Reshaping an antibody Fv against a bacterial deaminase

The surface this Fv covers is a patch of helices and adjoining loops, together with both ends of the chain, on 2-iminobutanoate/2-iminopropanoate deaminase from the Terrabacteria group. Every structure here is a prediction, and each verdict on binding is computed from those structures rather than measured.

Target sequence: MKKLLKSSKAPKAIGPYSPAIEVEGFKKIIFLSGQIPLDPETGEMVGVDIKEQAKRVLLNIQALLEEINLSLENVVKNTVFLTNLQDFSDFNEVYKEFFKEIYPARTTIEVKGLPRGSLIEIESIAVEF

Starting design: VH: QVQLQESGPGLVAPSQSLSITCTVSGFELILYIINWVRQPPGKGLEWLGMIFGLGKTNYNSALKSRLSISKDNSKSQVFLKMNSLHTDDTARYYCARRLDESRDYWGQGTTLTVSS VL: DIVLTQSPASLSASVGETVTITCRASGNLNNFVAWYQQKQGKSPQLLVYYTSRLVDGVPSRFSGSGSGTQYSLKINSLQPDDFGSYYCQHYDNQLWTFGGGTKLEIK

The predicted pose of the binder on its target:
Amino acid sequence: MKKLLKSSKAPKAIGPYSPAIEVEGFKKIIFLSGQIPLDPETGEMVGVDIKEQAKRVLLNIQALLEEINLSLENVVKNTVFLTNLQDFSDFNEVYKEFFKEIYPARTTIEVKGLPRGSLIEIESIAVEF
Amino acid sequence: QVQLQESGPGLVAPSQSLSITCTVSGFELILYIINWVRQPPGKGLEWLGMIFGLGKTNYNSALKSRLSISKDNSKSQVFLKMNSLHTDDTARYYCARRLDESRDYWGQGTTLTVSS
Amino acid sequence: DIVLTQSPASLSASVGETVTITCRASGNLNNFVAWYQQKQGKSPQLLVYYTSRLVDGVPSRFSGSGSGTQYSLKINSLQPDDFGSYYCQHYDNQLWTFGGGTKLEIK
């Protein structure tokens, strides 16, 4: 499946991410479009704060993967866009509910703005083995 | 502590319907796949189906026409329903949490006897 | 649909012997093979996953091997606690498939 890759000559992880993920022997690679916290039935924004919005985003990613018999365990990389890095700690609390070891590799950055005024967007890469 | 516990009627007449409930604790059901497996007396394990966190189901093709798996994430419950029971459906029924490569969790199972 | 043929169906052996159980598939399993032990009256217990990886706490006298369509579980130096039934499994997120089982009895 996916394997944690680390080196004594590179920094250790200090959060819910892997320094690198090595993937071997896979059938498919899945590129998910960045997800924002839209309600799948109404198309409206869900949540007034980062925790509510992050939860909706992660459930949207989960729903897309389940459509093809995958789960969040199949995610190998997340790119996280936040409009305010002050939200990072609260975001991590929600993120840890959805992802467990071995964590996906992760990049988190602050951006000027996101579609629909979202506080967060997550772009995922998943692998079917 | 992760636990799964099956409960069901024990004895059911042929041609009637079965309903078994898997109650879980120690994890958030919405995040995990739950499988159903049965084992007739003295025989091997037979997979029945699975349900994903958000409700998608996959079924054993041989039993698909008689099976329905559903869940209520807010109650931490998964339900197995089987119609048109035969005596051959006599078995111990298990629910199990999806294998995460290195670990899985099984209930103790519940016995169903289909008899007149 | 993949079919798993497990052999032998039953096996008698003495404490201290080495036994091998085989699992043959009708198609390539890509090493997504697990082995379960089941004691009478108990739920199945996972021993081996991804062909050869031992679950934490499983004794090193258990070993799995194979590739493609053929897989094996080997038990070195049988102990009294090793007697019971064994099942191979192919697993993915679409379905699970079990082998027919092997009953390992004390001689």

Numbering runs sequentially along each chain and follows no antibody scheme. Binder residues are marked heavy or light, and all others belong to the target. Each step is built on, and compared with, the working design, meaning the best one so far.

1. With heavy Ile33Arg, predicted affinity stays about level. The CDR-H1 isoleucine has no steady target contact, and the longer arginine only grazes Asn69, Leu70, Ser71 and Glu73. Light Asn93 meanwhile loses its hydrogen bond to the Asn69 backbone. The starting design stays.

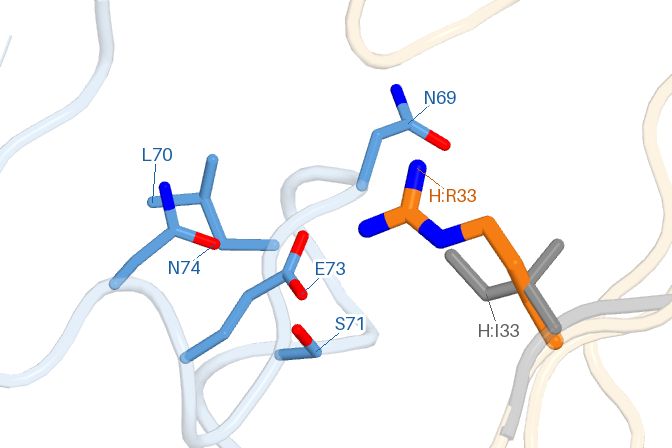
Heavy Ile33Arg near target Asn69, Leu70, Ser71 and Glu73, with the old side chain gray, the new one orange and target residues blue. Each close-up shows one of several predicted models, with close polar atoms joined by dashes; a bond that most other predictions lack is treated as absent in the text.

2. In the presence of heavy Leu54Ser and heavy Asn58Ile, predicted binding drops sharply. In CDR-H2, the leucine lies against Gln62, Ala63 and Glu66, while the asparagine hydrogen-bonds to Asn69. Serine offers much less packing surface and isoleucine has no polar side chain, so either could be responsible. The variant cannot be placed reliably and is discarded.

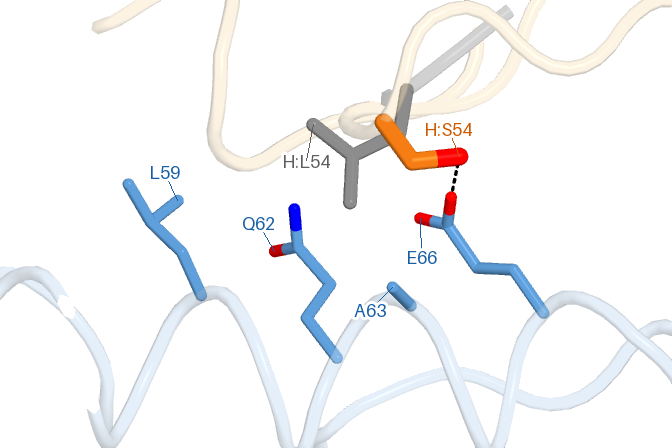
Heavy Leu54Ser beside target Leu59, Gln62, Ala63 and Glu66.

3. Heavy Lys56Thr, heavy Glu101Met and light Asn93Ser give what is predicted to be a far poorer binder. Heavy Lys56 hydrogen-bonds to Asn69 and the backbone of Glu66 and Glu67 at the end of a helix, probably beyond threonine's reach. Light Asn93 also holds Asn69, whereas heavy Glu101 only brushes Met1. No dependable pose emerges, and nothing is kept.

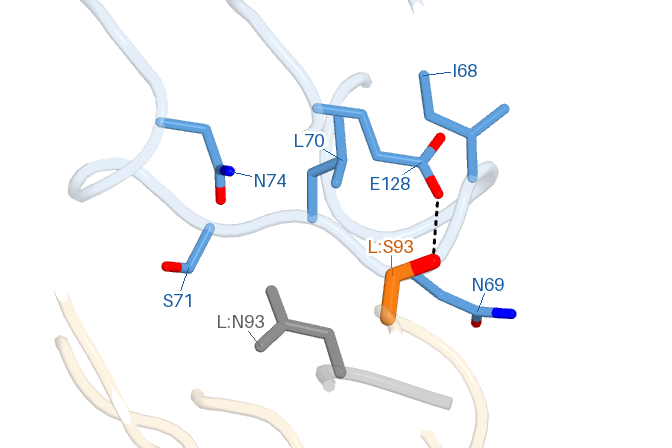
Light Asn93Ser with target Ile68, Asn69, Leu70 and Ser71.

4. With heavy Phe52Ile, heavy Leu54Arg and heavy Leu99Ile, predicted affinity falls steeply. Heavy Phe52 rests on Glu66 and Asn69, next to the helix patch covered by heavy Leu54, while heavy Leu99 hardly meets Glu73. Disturbed CDR-H2 packing is a plausible cause, but the pose is too uncertain to tell. The starting design stays.

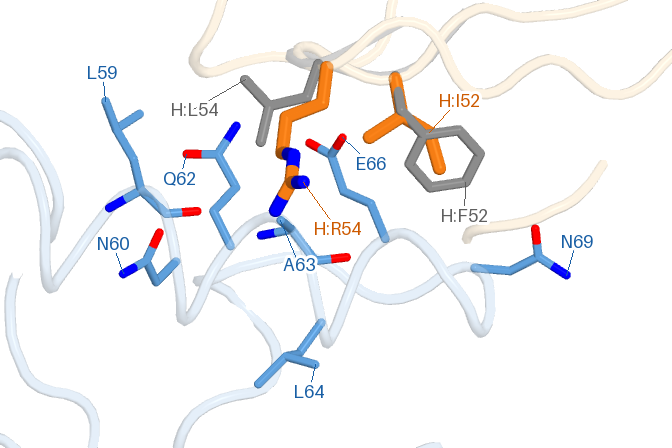
Heavy Leu54Arg and Phe52Ile, overlaid on the earlier pose, near target Gln62, Ala63, Glu66 and Asn69.

5. In the presence of heavy Ile30Thr, heavy Leu31Ile and heavy Gly55Phe, modelled binding appears diminished. The threonine keeps a backbone hydrogen bond to Gln62 but loses the packing on Leu59. Heavy Ile31 still meets Phe98, and the phenylalanine adds packing on Ala63, Glu66 and Glu67. Losing the hydrophobic contact with Leu59 may outweigh that gain. None is kept.

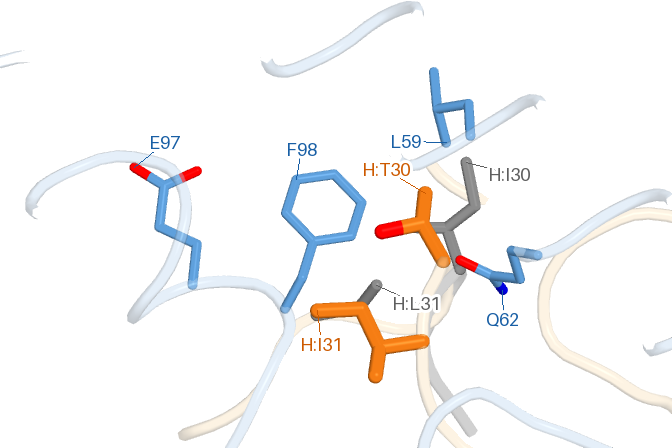
Heavy Leu31Ile and Ile30Thr with target Leu59, Gln62, Glu97 and Phe98.

6. Heavy Ile33Arg, heavy Phe52Leu and light Arg53Asn make a predicted better binder. This time the arginine hydrogen-bonds to the Asn69 backbone, while light Asn93 gives up its own such bond and packs on Leu70. The leucine covers Glu66 and Asn69 as phenylalanine did, and light position 53 has no steady contact either way. Arginine alone changed little in step 1, so the gain seems to need at least one of its companions. All three enter the working design.

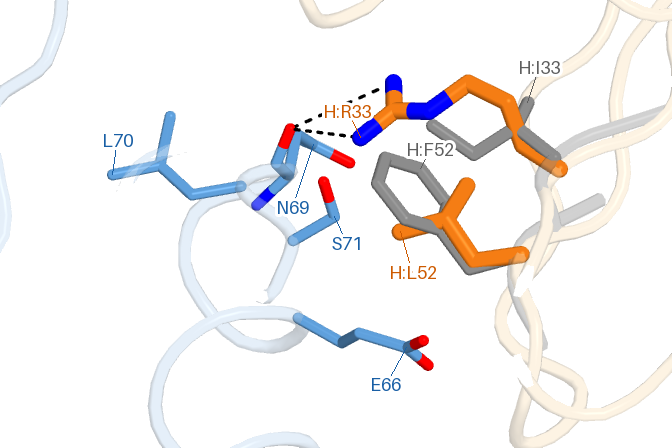
Heavy Phe52Leu and Ile33Arg beside target Glu66, Asn69, Leu70 and Ser71.

7. With heavy Ile30Tyr, light Phe32Asn and light Asn93Gly, predicted affinity rises. The tyrosine ring spans Leu59 and Phe98, where isoleucine reached only Leu59. Light Asn32 trades packing on Phe129 for a hydrogen bond to its backbone, and the glycine largely lets go of Asn69 and Leu70. Elsewhere, light Asn30 meets Lys27, light Tyr50 bonds to the Gly25 backbone and light Asn53 meets Met1. Credit cannot be divided, and all three carry forward.

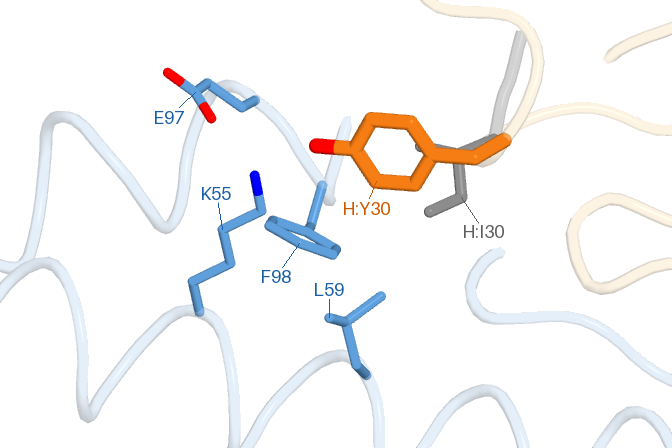
Heavy Ile30Tyr with target Lys55, Leu59, Glu97 and Phe98.

8. In the presence of heavy Leu31Ile, heavy Asn58Tyr and light Asn53Tyr, computed binding is greatly diminished. The original residues contact Phe98, Asn69 and Met1, respectively, and the variant has no trustworthy pose. Heavy Ile31 still reached Phe98 in step 5, which casts more suspicion on the bulky tyrosines, one of which displaces a hydrogen-bond partner of Asn69. The working design stands.

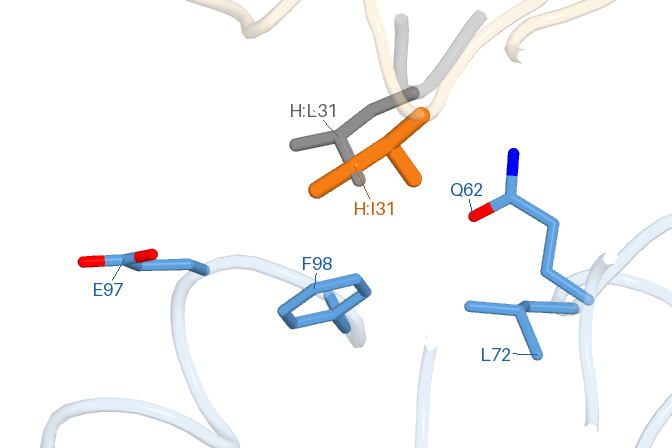
Heavy Leu31Ile near target Gln62, Leu72, Glu97 and Phe98.

9. Heavy Leu99Asp yields a predicted better binder. The CDR-H3 leucine only grazes Glu73, and the aspartate brings a like charge close to it, which would normally be unfavorable. The light Tyr50 bond to Gly25 and the light Asn53 packing on Met1 also disappear. The contacts do not explain this gain, but the replacement is kept.

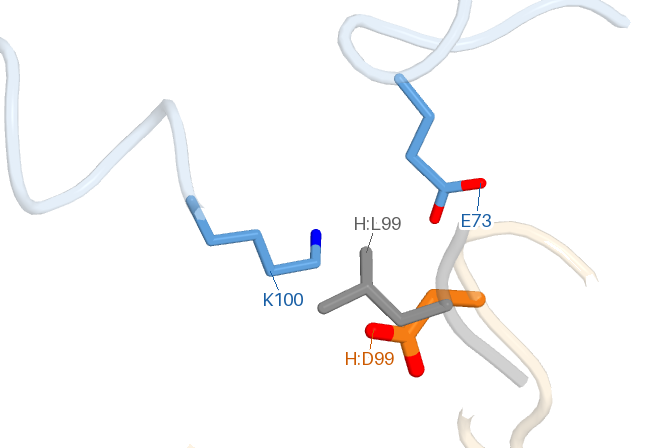
Heavy Leu99Asp beside target Glu73 and Lys100.

10. With heavy Leu31Ile, heavy Gly53Lys and light Gly93Tyr, predicted affinity is far down. Heavy Leu31 sits on Phe98, heavy Gly53 bonds to Glu66 through its backbone, and light Gly93 skims Asn69. Large side chains in place of both glycines could crowd the interface or strain the loops, though no reliable pose is available to check. All are dropped.

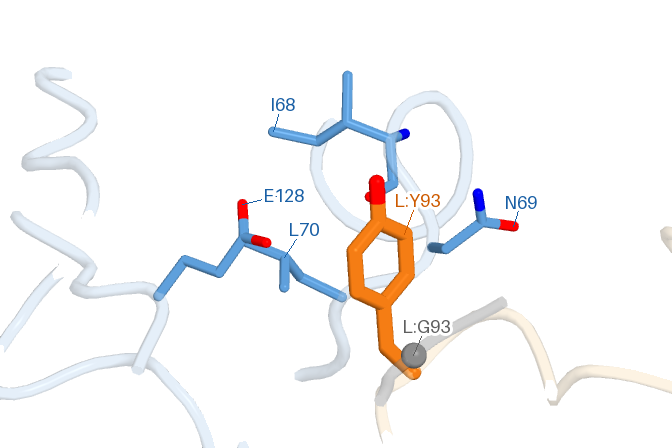
Light Gly93Tyr, overlaid on the earlier pose, near target Ile68, Asn69, Leu70 and Glu128.

11. In the presence of heavy Arg33Phe, heavy Lys56Tyr and light Asn30Phe, modelled binding is much weaker. The arginine and lysine donate hydrogen bonds to the target backbone between Glu66 and Asn69, and light Asn30 lies against Lys27. Rigid aromatic rings are probably poor substitutes for those flexible, positive donors. The variant finds no convincing placement and is set aside.

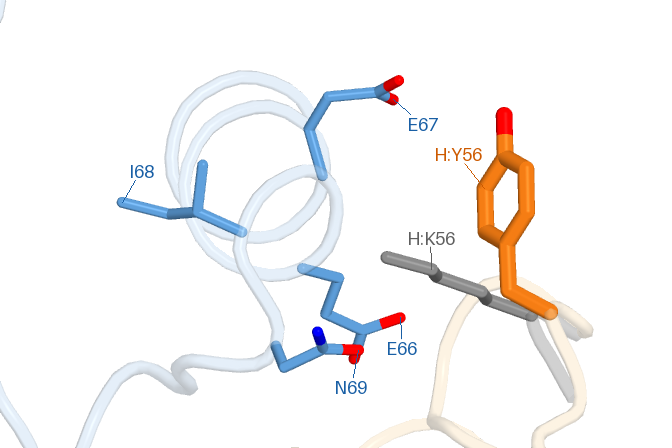
Heavy Lys56Tyr, overlaid on the earlier pose, with target Glu66, Glu67, Ile68 and Asn69.

12. Heavy Asp100Leu and heavy Glu101Tyr give a predicted better binder. The leucine preserves a backbone hydrogen bond to Glu73 and swaps a like-charge approach for packing against that residue. The tyrosine lies against Met1, Lys2, Glu73 and Ile102, where glutamate merely brushed Met1. Less repulsion and more buried surface plausibly outweigh the loss of the heavy Arg103 bond to the backbone of target Glu101. Both join the working design.

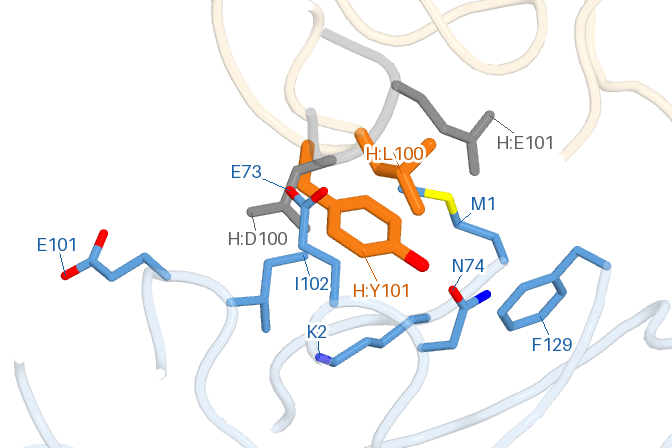
Heavy Asp100Leu and Glu101Tyr among target Met1, Lys2, Glu73, Ile102 and Phe129.

13. With heavy Tyr30Met, heavy Leu100Tyr and heavy Tyr101Ser, predicted affinity goes down. Methionine holds Leu59 but loses Phe98, and serine gives up the broad tyrosine contact, only skimming target Glu101. Heavy Tyr100 adds packing on Asn74 and Phe129 and a hydrogen bond to Asn74, apparently too little to compensate. The working design is unchanged.

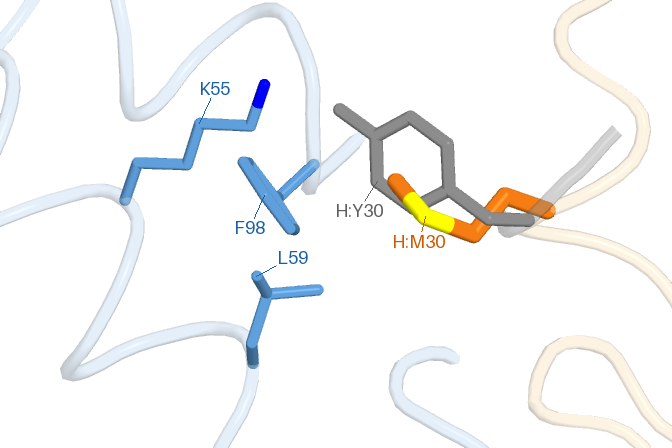
Heavy Tyr30Met near target Lys55, Leu59 and Phe98.

14. In the presence of heavy Leu31Arg, predicted binding appears essentially unaffected. Arginine still packs on Phe98 and adds hydrogen bonds to Gln62 and the backbone of Glu97 and Phe98, while heavy Arg33 gains one to the Leu70 backbone. The cost of desolvating and ordering a long, charged side chain may cancel the benefit. Leucine stays.

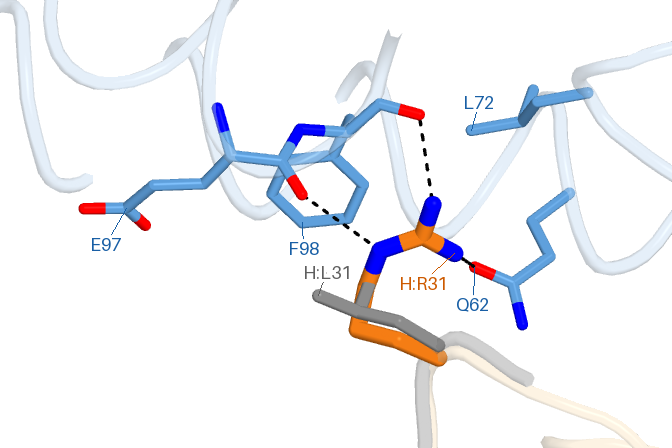
Heavy Leu31Arg with target Gln62, Leu72, Glu97 and Phe98.

15. Heavy Leu52Phe gives a binder predicted to be on par with the working design. Both side chains cover Glu66 and Asn69, and heavy Lys56 regains a bond to the Glu66 backbone. The site seems to accept either hydrophobic shape, suggesting that leucine alone did not drive step 6. The replacement is not adopted.

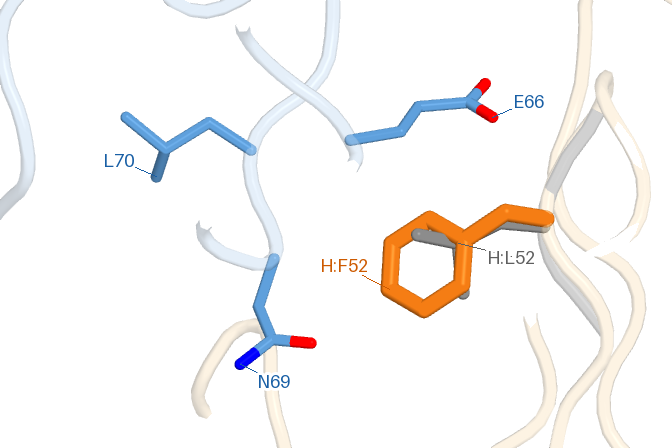
Heavy Leu52Phe beside target Glu66, Asn69 and Leu70.

16. With heavy Tyr30Ile, heavy Leu52Phe and light Asn32Gly, predicted affinity declines. The isoleucine here packs on neither Leu59 nor Phe98, and the glycine loses the bond to Phe129. Light Asn30 and light Tyr50 lose bonds to the Gly25 and Met1 backbones, and heavy Arg33 shifts from Asn69 to Ser71. Since heavy Leu52Phe was neutral alone, the other two are the likelier causes. None is kept.

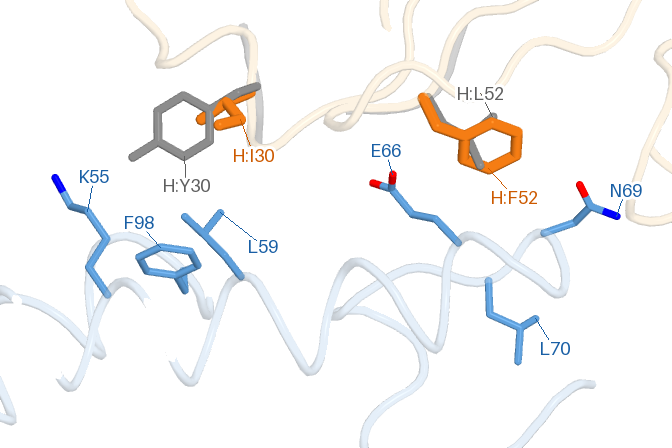
Heavy Tyr30Ile and Leu52Phe with target Leu59, Glu66, Asn69 and Phe98.

The best design overall comes from step 12. It carries heavy Ile30Tyr, Ile33Arg, Phe52Leu, Leu99Asp, Asp100Leu and Glu101Tyr, plus light Phe32Asn, Arg53Asn and Asn93Gly. It is predicted to bind far better than the start, with a confidently modelled interface.

Final design: VH: QVQLQESGPGLVAPSQSLSITCTVSGFELYLYRINWVRQPPGKGLEWLGMILGLGKTNYNSALKSRLSISKDNSKSQVFLKMNSLHTDDTARYYCARRDLYSRDYWGQGTTLTVSS VL: DIVLTQSPASLSASVGETVTITCRASGNLNNNVAWYQQKQGKSPQLLVYYTSNLVDGVPSRFSGSGSGTQYSLKINSLQPDDFGSYYCQHYDGQLWTFGGGTKLEIK

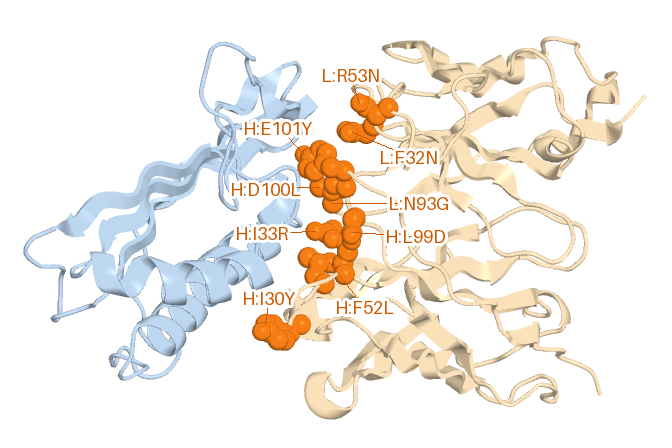
The final complex, with the target pale blue, the binder pale orange and side chains that differ from the start as orange spheres.

For this target, the predictions favor broad side chains on two patches: tyrosine at heavy 30 across Leu59 and Phe98, and tyrosine at heavy 101 against Met1, Lys2 and Ile102, with leucine at heavy 100 beside Glu73. Around Glu66 and Asn69, they favor leucine or phenylalanine at heavy 52, leucine at heavy 54, glycine at heavy 53, and hydrogen-bonding side chains in heavy Arg33, Lys56 and Asn58. Light Asn32 suits the Phe129 backbone, heavy 31 accepts leucine or arginine, and heavy Asp99 is favored for reasons that remain unclear.

The predictions argue against shrinking the two tyrosines and against disturbing heavy 53, 54, 56 or 58. Every variant that lost a reliable pose changed at least one of those CDR-H2 positions, although always alongside other replacements. Extra contacts alone do not guarantee a predicted gain.